# Substitutions in an antibody Fv against a Slashvirus phage protein

The target, a phage protein from Slashvirus (residues written without a prefix): MRMINMKTIIDTIKEETKTFIAVNGHKPDTVALGAIQRQAIKEYLKTCTFTSDKMLESNVICGLKIVEAITPDQVSVYKELW

The starting Fv (heavy chain H:, light chain L:, each numbered sequentially): VH: QVQLQESGPGLVKPSETLSLTCTVSGGSILSPYYLWGWIRQPPGKGLEWIGSIVGRGTTYYNPSLKSRVTISVDTSKNQFSLKMNSMTAADTAVYYCARASMLPASRLSPGKKPIDDYWGQGTLVTVSS VL: QSALTQPPSVSGAPGQRVAISCTGSSANVEYIDLVHWYQQLPRTAPKLLIYGNNNRPSGVPDRFSGSQSGTSASLVITGLQPEDEADYFCQSKDLSTDARVFGTGTKVTVL

Folding the sequences together gives this model.
């Protein structure tokens, strides 16, 4: 069930970021990740000591702050108003 | 419809701690698509952002106030709160709580809702001995 | 610390065009993120008027528009109406410090 890999998540975030910029003319700063993506990141980080410490502590991926999406399979980027 | 209401004391003595609570009705403070914040306005002056919180507790603070400000949530009461230590006369202001949206790739928020904000009516806090 | 400077006041007759500038304390545009505008009617809380430089929330008349060029942003009110008499604040983020900053505020007077 949780077969999605880290490269796929990163590539999706990059694609969503490009779309966001094309539509809005500015960069996003936040990504909403569903439970599937968040669990895959957590499992990946168990196998990588160096990366896992930074990512877990900062709650950031691809320079975007992570928020928990309600939809289990979601990668959506946003810009905080403030 | 979403409503926000500030509550707390209107008078605080110098050096003491201000505690304010914002009660939210008509929406969940745990929604990941909104920011919940505190903004103040000294009488006859401009607006100053104090800080905000997203979801369960990612917080942002105005760097000039960060050493004495804490923003927190009480999920059981659907409230978020401001604690500000070491109050001085310069902290006399109307304090607002507010909700701001995230800006999505489309011009509408998730579910095609318009981008909006909601503010409490504000509460005057006077710092006086 | 970052500041967004606005004129203290502007005035115009009904039907006229007024513009409110919002200028960062640095000449470098990298210090200013997107600019938002708030209207504060007398004795009320602020309300979002323009977001993301030039987008209007639902219910905001199209006589309100925004723009950004270099280190400055502008709010333009065309066809000025008596109900537009209010304080107007720009708001942005200082990209170097991540500080959220409101402008100094502009009182619009309708003559």
């Amino acid at each position: 069930m949780r077969m999605i890999n880290m490269k796929t998540i990163i590539d999706t975030i990059k694609e969503e970021t490009k779309t966001f910029i094309a539509v809005n003319g500015h960069k996003p700063d936040t990504v909403a990740l569903g439970a599937i993506q968040r669990q895959a990141i957590k499992e990946y980080l168990k196998t990588c000591t160096f990366t896992s410490d930074k990512m877990l502590e900062s709650n950031v991926i691809c320079g975007l702050k992570i928020v928990e999406a309600i939809t289990p399979d979601q990668v959506s980027v946003y810009k905080e108003l403030w | 419809q979403v409503q926000l209401q500030e509550s707390g004391p209107g008078l605080v003595k110098p050096s003491e701690t201000l505690s304010l609570t914002c009660t939210v009705s008509g929406g969940s403070i745990l929604s990941p698509y909104y920011l919940w914040g505190w903004i103040r306005q000294p009488p006859g002056k401009g607006l100053e952002w104090i800080g905000s919180i997203v979801g369960r507790g990612t917080t942002y603070y105005n760097p000039s106030l960060k050493s004495r400000v804490t923003i927190s949530v009480d999920t059981s009461k659907n409230q978020f709160s401001l604690k500000m230590n070491s109050m001085t006369a310069a902290d006399t202001a109307v304090y607002y709580c507010a909700r701001a949206s995230m800006l999505p790739a489309s011009r509408l928020s998730p579910g095609k809702k318009p981008i909006d904000d909601y503010w409490g009516q504000g509460t005057l806090v006077t710092v006086s001995s | 610390q970052s500041a967004l400077t606005q004129p203290p006041s502007v005035s115009g007759a009904p039907g006229q065009r007024v513009a409110i500038s919002c200028t960062g304390s640095s000449a470098n545009v990298e210090y200013i993120d997107l600019v938002h505008w708030y209207q504060q009617l007398p004795r009320t809380a602020p309300k979002l008027l323009i977001y993301g430089n030039n987008n209007r929330p639902s219910g905001v008349p199209d006589r309100f528009s925004g723009s950004q060029s270099g280190t400055s942003a502008s709010l333009v009110i065309t066809g000025l109406q008596p109900e537009d008499e209010a304080d107007y604040f720009c708001q942005s983020k200082d990209l170097s410090t991540d500080a959220r900053v409101f402008g100094t505020g502009t009182k619009v007077t309708v003559l």

Every structure and binding effect described here is computed rather than measured.

## H:Y33W and H:M102I

If H:Y33W and H:M102I are introduced, binding is predicted to weaken sharply. In the parent sequence, H:Y33 of CDR-H1 lies against Y78, and H:M102 of CDR-H3 fits among T30, Y78 and E80. The mutant cannot be placed reliably on the target, perhaps because a larger ring or a branched side chain crowds Y78. The parent sequence stays.

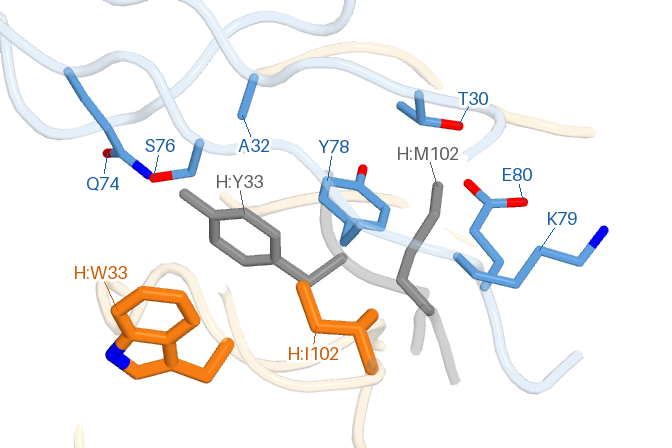
H:Y33W and H:M102I near T30, Y78 and E80, with old side chains gray, new ones orange and target residues blue. Here and below, any dashes link polar atoms that lie close in one sampled model; the text follows the consensus of the predictions, so the two can differ.

## H:L103Q and L:H36Y

If you make H:L103Q and L:H36Y, predicted binding drops steeply. H:L103 touches K79 and L81 and pairs with the K79 backbone, while L:H36 of CDR-L1 hydrogen-bonds to the L81 backbone. No dependable complex emerges for the mutant, so it is dropped. Polar glutamine or bulky tyrosine may spoil the enclosure around L81.

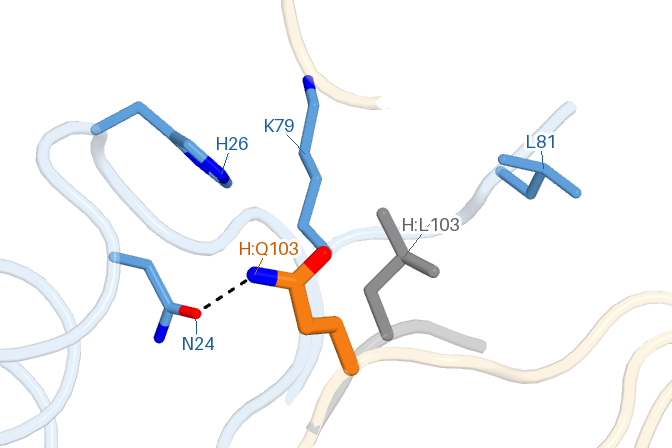
H:L103Q with N24, H26, K79 and L81.

## H:P32D and H:Y33R

Compared with the parent sequence, H:P32D and H:Y33R produce tighter predicted binding. Where proline rested on V67 and E68, H:D32 meets target residues A32 and A69 and hydrogen-bonds to Q74. H:R33 keeps the contact with Y78. In CDR-H3, H:L103 gains F20 and N24 and the H:P104 backbone bonds to N24, though some packing on T30, K79 and L81 is lost. The new hydrogen bonds plausibly help, but neither substitution can be credited alone. This mutant becomes the parent sequence.

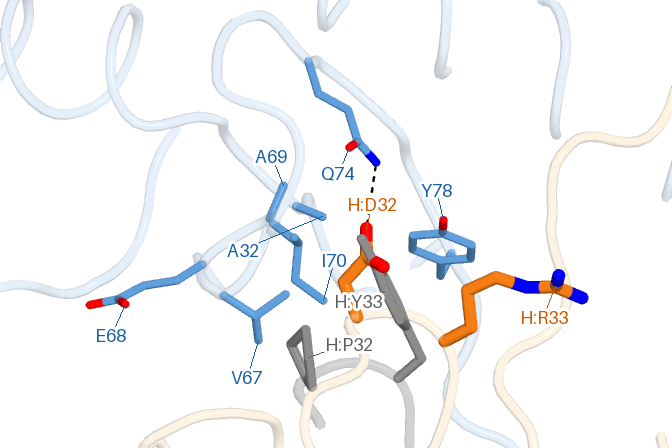
H:P32D and H:Y33R with target residues A32, A69, Q74 and Y78.

## H:R56L and H:P104E

The binder is changed by H:R56L and H:P104E, and what follows is a predicted impairment. In CDR-H2, H:R56 only grazed E68, whereas leucine pairs with its backbone and contacts E68 through I70. H:E104 still touches Y78 but loses proline's backbone bond to N24, and H:S101 loses its bond to L81. Proline's rigidity may hold CDR-H3 in register. Neither substitution is kept.

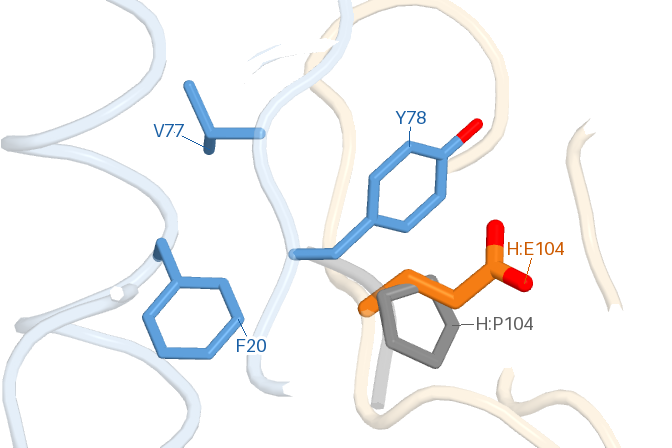
H:P104E with F20, V77 and Y78.

## H:S52D and L:R100N

Once H:S52D and L:R100N are introduced, the Fv is expected to be a much weaker binder. H:S52 of CDR-H2 borders W82, while L:R100 of CDR-L3 forms a salt bridge with E80 and bonds to the W82 backbone. The mutant has no trustworthy binding geometry. Removing a positive charge and adding a negative one probably suits the surroundings of E80 poorly. The parent sequence stands.

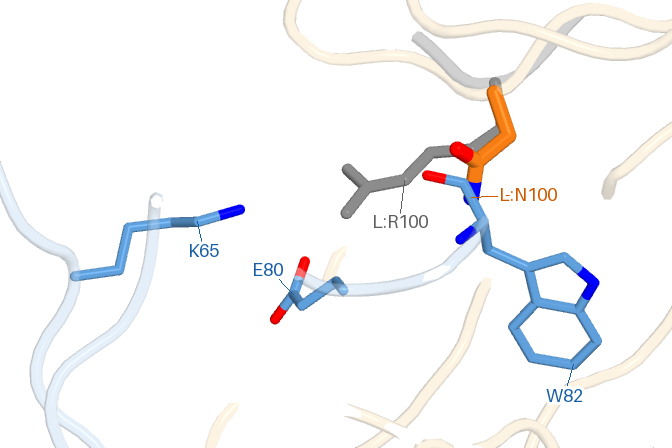
L:R100N, laid onto the parent sequence's pose, with K65, E80 and W82.

## H:G37S and H:A98P

H:G37S with H:A98P is a large predicted loss for binding. H:G37 of CDR-H1 brushes W82, and H:A98 sits against it at the base of CDR-H3. The mutant's placement is uncertain, but serine could narrow the tryptophan's pocket and proline could distort its wall. Both are discarded.

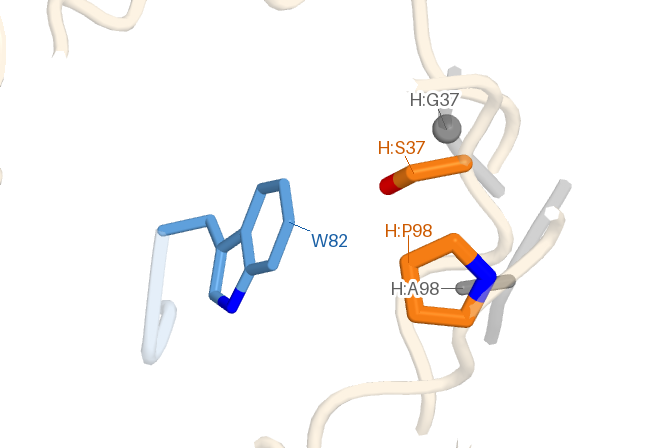
H:G37S and H:A98P beside W82.

## H:L103M and H:A105S

If H:L103M and H:A105S are introduced into CDR-H3, binding is expected to weaken greatly. Methionine retains the backbone bond to K79 and leans on that residue, but gives up leucine's contacts with F20, N24 and L81. Serine touches F20 as alanine did. Leucine's branched shape may fill this largely nonpolar patch better, and a hydroxyl may be unwelcome there. The parent sequence is retained.

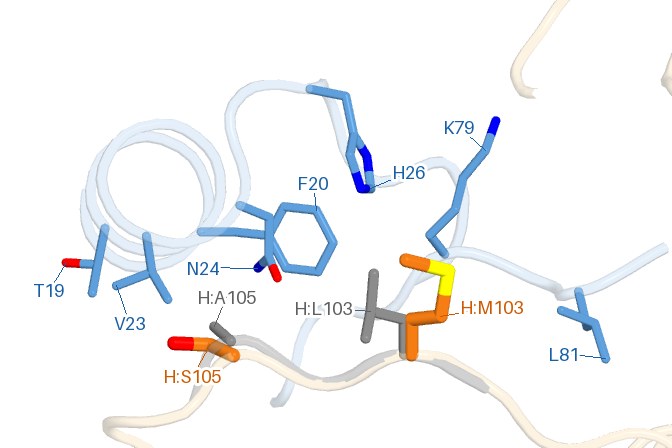
H:L103M and H:A105S with F20, N24, K79 and L81.

## H:T58I and H:L103Y

If you make H:T58I and H:L103Y, modelled binding goes down. Isoleucine loses threonine's CDR-H2 contact with V67, and nearby H:Y60 lets go of K65 and E80. H:Y103 keeps F20, L81 and the K79 backbone bond, trading N24 for packing on H26 and K79. Either the altered CDR-H2 or the larger ring could be responsible, and neither substitution is kept.

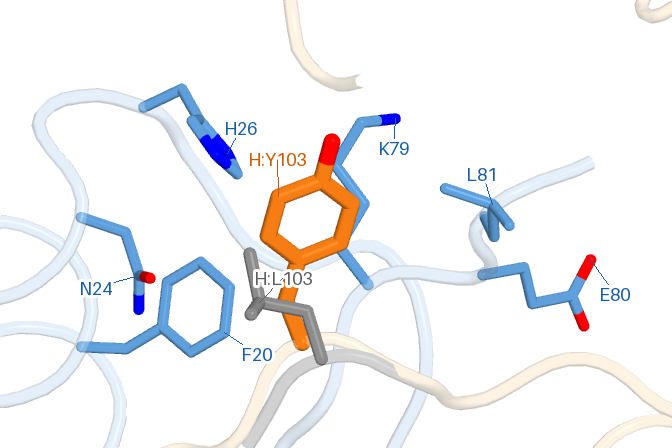
H:L103Y with F20, N24, H26, K79 and L81.

## H:R33S and H:L35A

Relative to the parent sequence, H:R33S and H:L35A produce far looser predicted binding. Serine no longer reaches Y78, and alanine touches W82 but lacks leucine's contact with E80. The H:S101 bond to L81 also disappears. These CDR-H1 positions seem to need longer side chains, and the mutant is set aside.

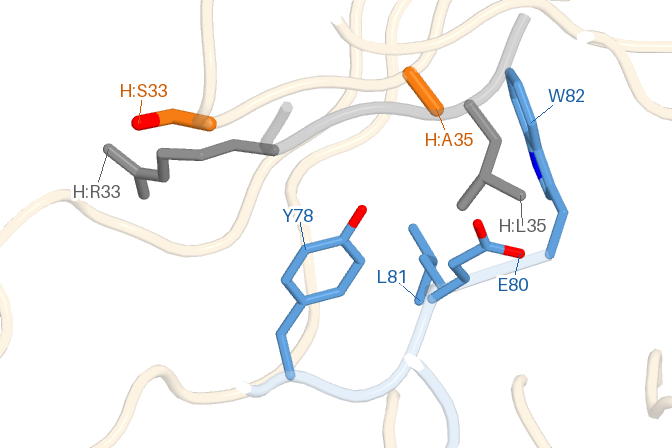
H:R33S and H:L35A with Y78, E80 and W82.

## H:L35Y and H:S101P

The binder receives H:L35Y and H:S101P, and the computed result is severe impairment. H:L35 fits against E80 and W82, while H:S101 pairs backbone to backbone with L81. No credible complex is found for the mutant. Proline lacks an amide hydrogen and could disrupt that pairing, and tyrosine may be too large. The parent sequence stays.

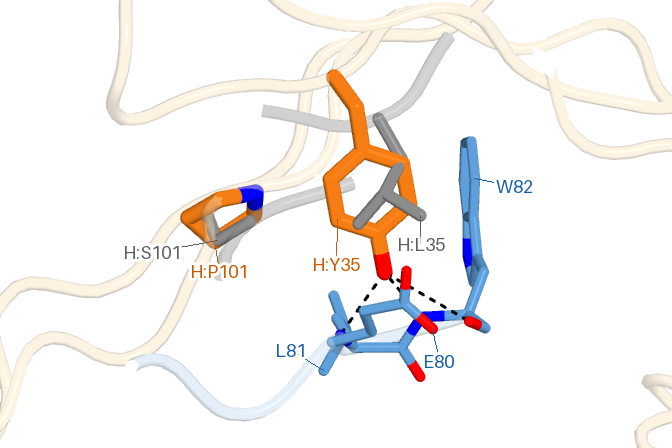
H:L35Y and H:S101P with E80, L81 and W82.

## H:L30A and L:D98N

With H:L30A and L:D98N in place, the Fv becomes a much weaker binder in the prediction. Leucine and alanine alike only skim I70 from CDR-H1. In CDR-L3, L:D98 forms a salt bridge with K65 that neutral asparagine loses, and H:L103 also slips off L81. The missing charge is a plausible cause, though it is not tested alone. Both substitutions are dropped.

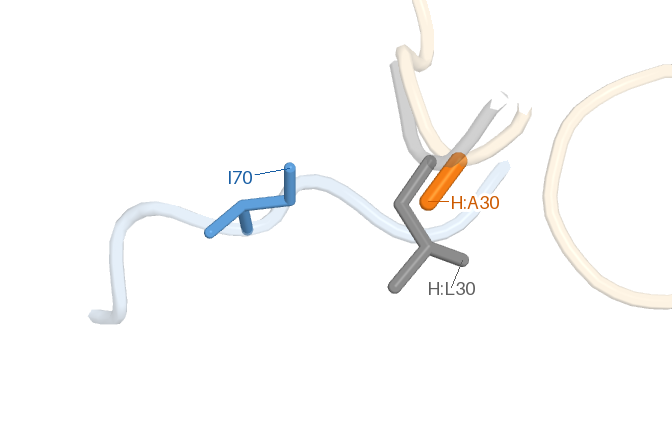
H:L30A beside I70.

## H:R33E and H:A105L

H:R33E with H:A105L is a major loss for predicted binding. H:R33 lies along Y78 and H:A105 against F20, but the mutant's contacts cannot be read with confidence. Glutamate puts a second negative charge next to H:D32, which may be unfavorable, and leucine may overfill the space at F20. The parent sequence is unchanged.

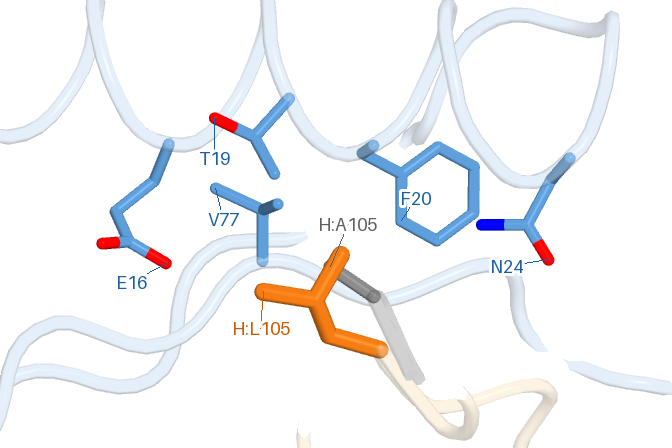
H:A105L with E16, T19, F20, N24 and V77.

## H:M102Y and L:D98E

If H:M102Y and L:D98E are introduced, binding is predicted to become far weaker. H:M102 nestles against Y78 and E80, and L:D98 pairs with K65. The mutant settles into no reliable arrangement and is discarded. A rigid ring may not fit where flexible methionine does, and glutamate's extra length could misplace an otherwise conserved charge.

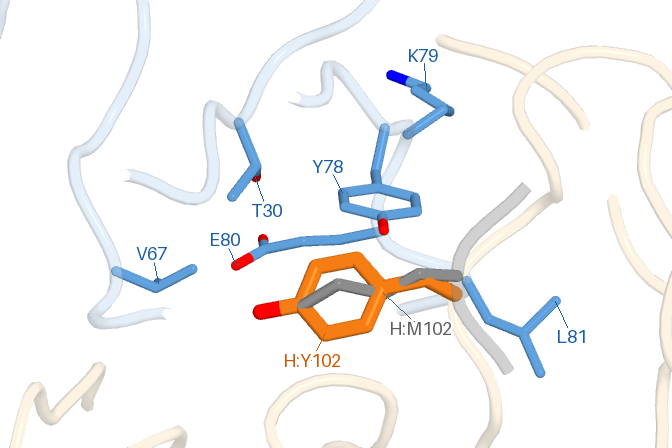
H:M102Y with T30, V67, Y78 and E80.

## H:V54I and H:P104E

If you make H:V54I and H:P104E, computed binding goes down. Isoleucine keeps valine's CDR-H2 contact with V67. H:E104 again holds Y78 while the backbone bonds to N24 and, through H:S101, to L81 vanish. H:R107 now reaches E15 and E16, evidently without compensating. The repeated pattern casts suspicion on H:P104E, although it never appears alone. The parent sequence stands.

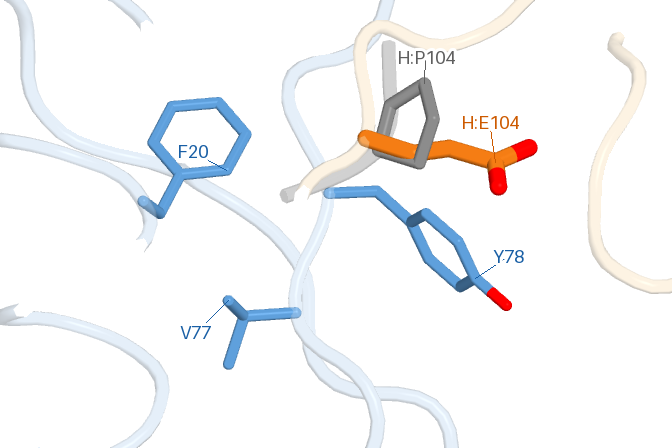
H:P104E alongside F20, V77 and Y78.

## H:S106T and L:L95K

Against the parent sequence, H:S106T and L:L95K produce tighter modelled binding. In CDR-H3, threonine merely grazes V23, as serine did. In CDR-L3, neither leucine nor lysine makes lasting contact with the target. The contacts do not explain the gain. This mutant becomes the parent sequence.

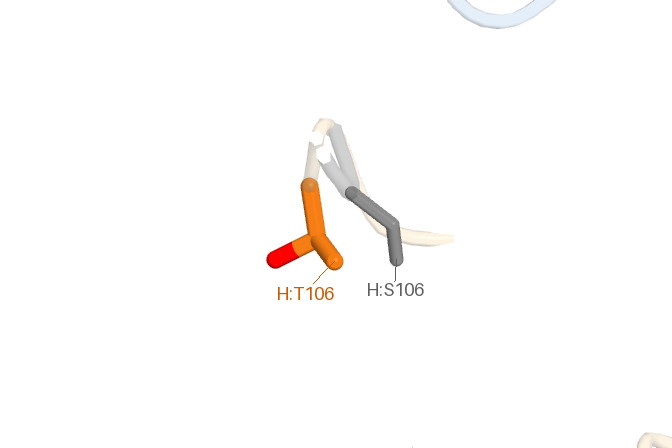
H:S106T, with no target residue close enough to be drawn.

## H:S52K and L:L34Y

The binder is changed by H:S52K and L:L34Y, and strong impairment is predicted to follow. Lysine keeps serine's contact with W82 and adds a bond to its backbone and a salt bridge with E80, but sits near the like-charged K65. Tyrosine meets H26 and K79 from CDR-L1, as leucine did. Elsewhere, H:D32 loses Q74 and H:L103 loses L81. Repulsion or crowding may outweigh the new bonds, and neither substitution is kept.

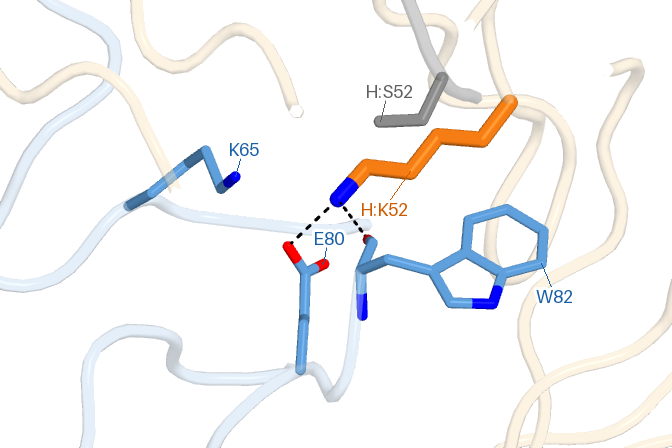
H:S52K with K65, E80 and W82.

## H:S101I and H:I115E

Once H:S101I and H:I115E are introduced into CDR-H3, the Fv is predicted to bind much more weakly. H:S101 bonds to the backbone of L81, and H:I115 rests against the same residue. The mutant's pose is unresolved. A carboxylate beside this nonpolar leucine is probably costly, and H:I101 may crowd the backbone pairing. The parent sequence is retained.

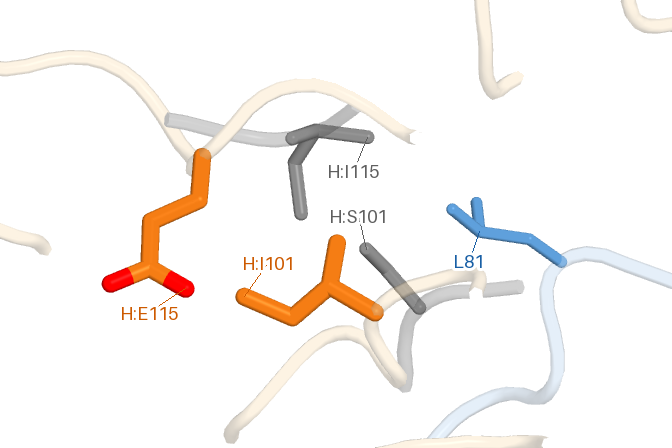
H:S101I and H:I115E beside L81.

## H:V54L and H:T106G

H:V54L with H:T106G is a large computed loss for binding. Leucine still touches V67, but H:T58 loses that residue and H:M102 loses E80. Glycine gives up threonine's faint contact with V23. The larger leucine may displace its neighbors, or glycine may loosen CDR-H3. The mutant is not carried forward.

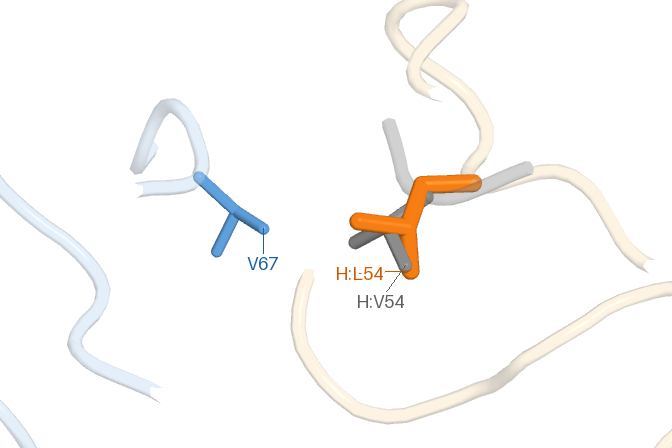
H:V54L beside V67.

## The final design

The best design carries H:P32D, H:Y33R, H:S106T and L:L95K. It is predicted to bind far better than the starting Fv, and its interface is modelled with confidence.

Final sequence: VH: QVQLQESGPGLVKPSETLSLTCTVSGGSILSDRYLWGWIRQPPGKGLEWIGSIVGRGTTYYNPSLKSRVTISVDTSKNQFSLKMNSMTAADTAVYYCARASMLPATRLSPGKKPIDDYWGQGTLVTVSS VL: QSALTQPPSVSGAPGQRVAISCTGSSANVEYIDLVHWYQQLPRTAPKLLIYGNNNRPSGVPDRFSGSQSGTSASLVITGLQPEDEADYFCQSKDKSTDARVFGTGTKVTVL

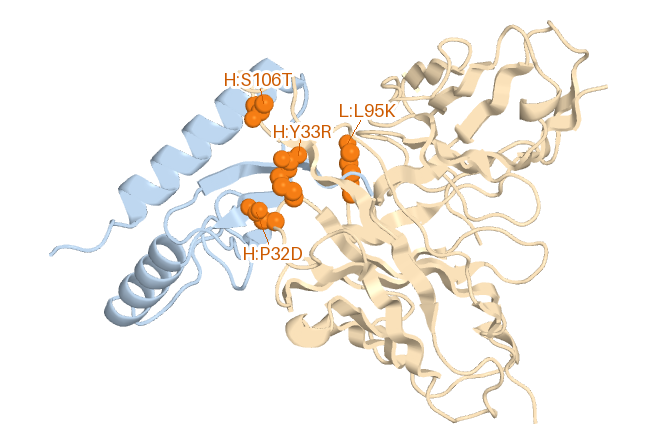
The whole final complex, with the target pale blue, the binder pale orange and side chains that differ from the start as orange spheres.

## What this target wants from a binder

The predictions favor a close grip on the target's last residues, Y78 to W82. Because substitutions come in pairs, preferences at single positions remain inferences.

CDR-H3 pairs with the target backbone through H:S101 and H:L103. The favored loop has a small serine at H:101, flexible methionine at H:102, leucine at H:103 spanning F20 and L81, proline at H:104 and a compact alanine at H:105. Around L81, the predictions favor nonpolar H:I115 together with L:H36. Around W82, they favor leucine at H:35 and small, uncharged residues at H:37, H:52 and H:98, with L:Y38 supplying a hydrogen bond.

Beyond this core, they favor H:D32 bonding to Q74 and Y78, the long H:R33 against Y78, and the modestly sized H:V54 and H:T58 on V67. Complementary charges also appear worth keeping: L:R100 with E80, L:D33 with K79 and L:K93 with D29. So does L:D98, although its bridge to K65 is not seen in the final model.

The predictions argue against adding bulk or charge around W82, placing polar side chains against F20 or an acid beside L81, shortening H:R33 and H:L35 together, and adding or removing proline in CDR-H3. New contacts at the edge are not expected to pay for a disturbed core.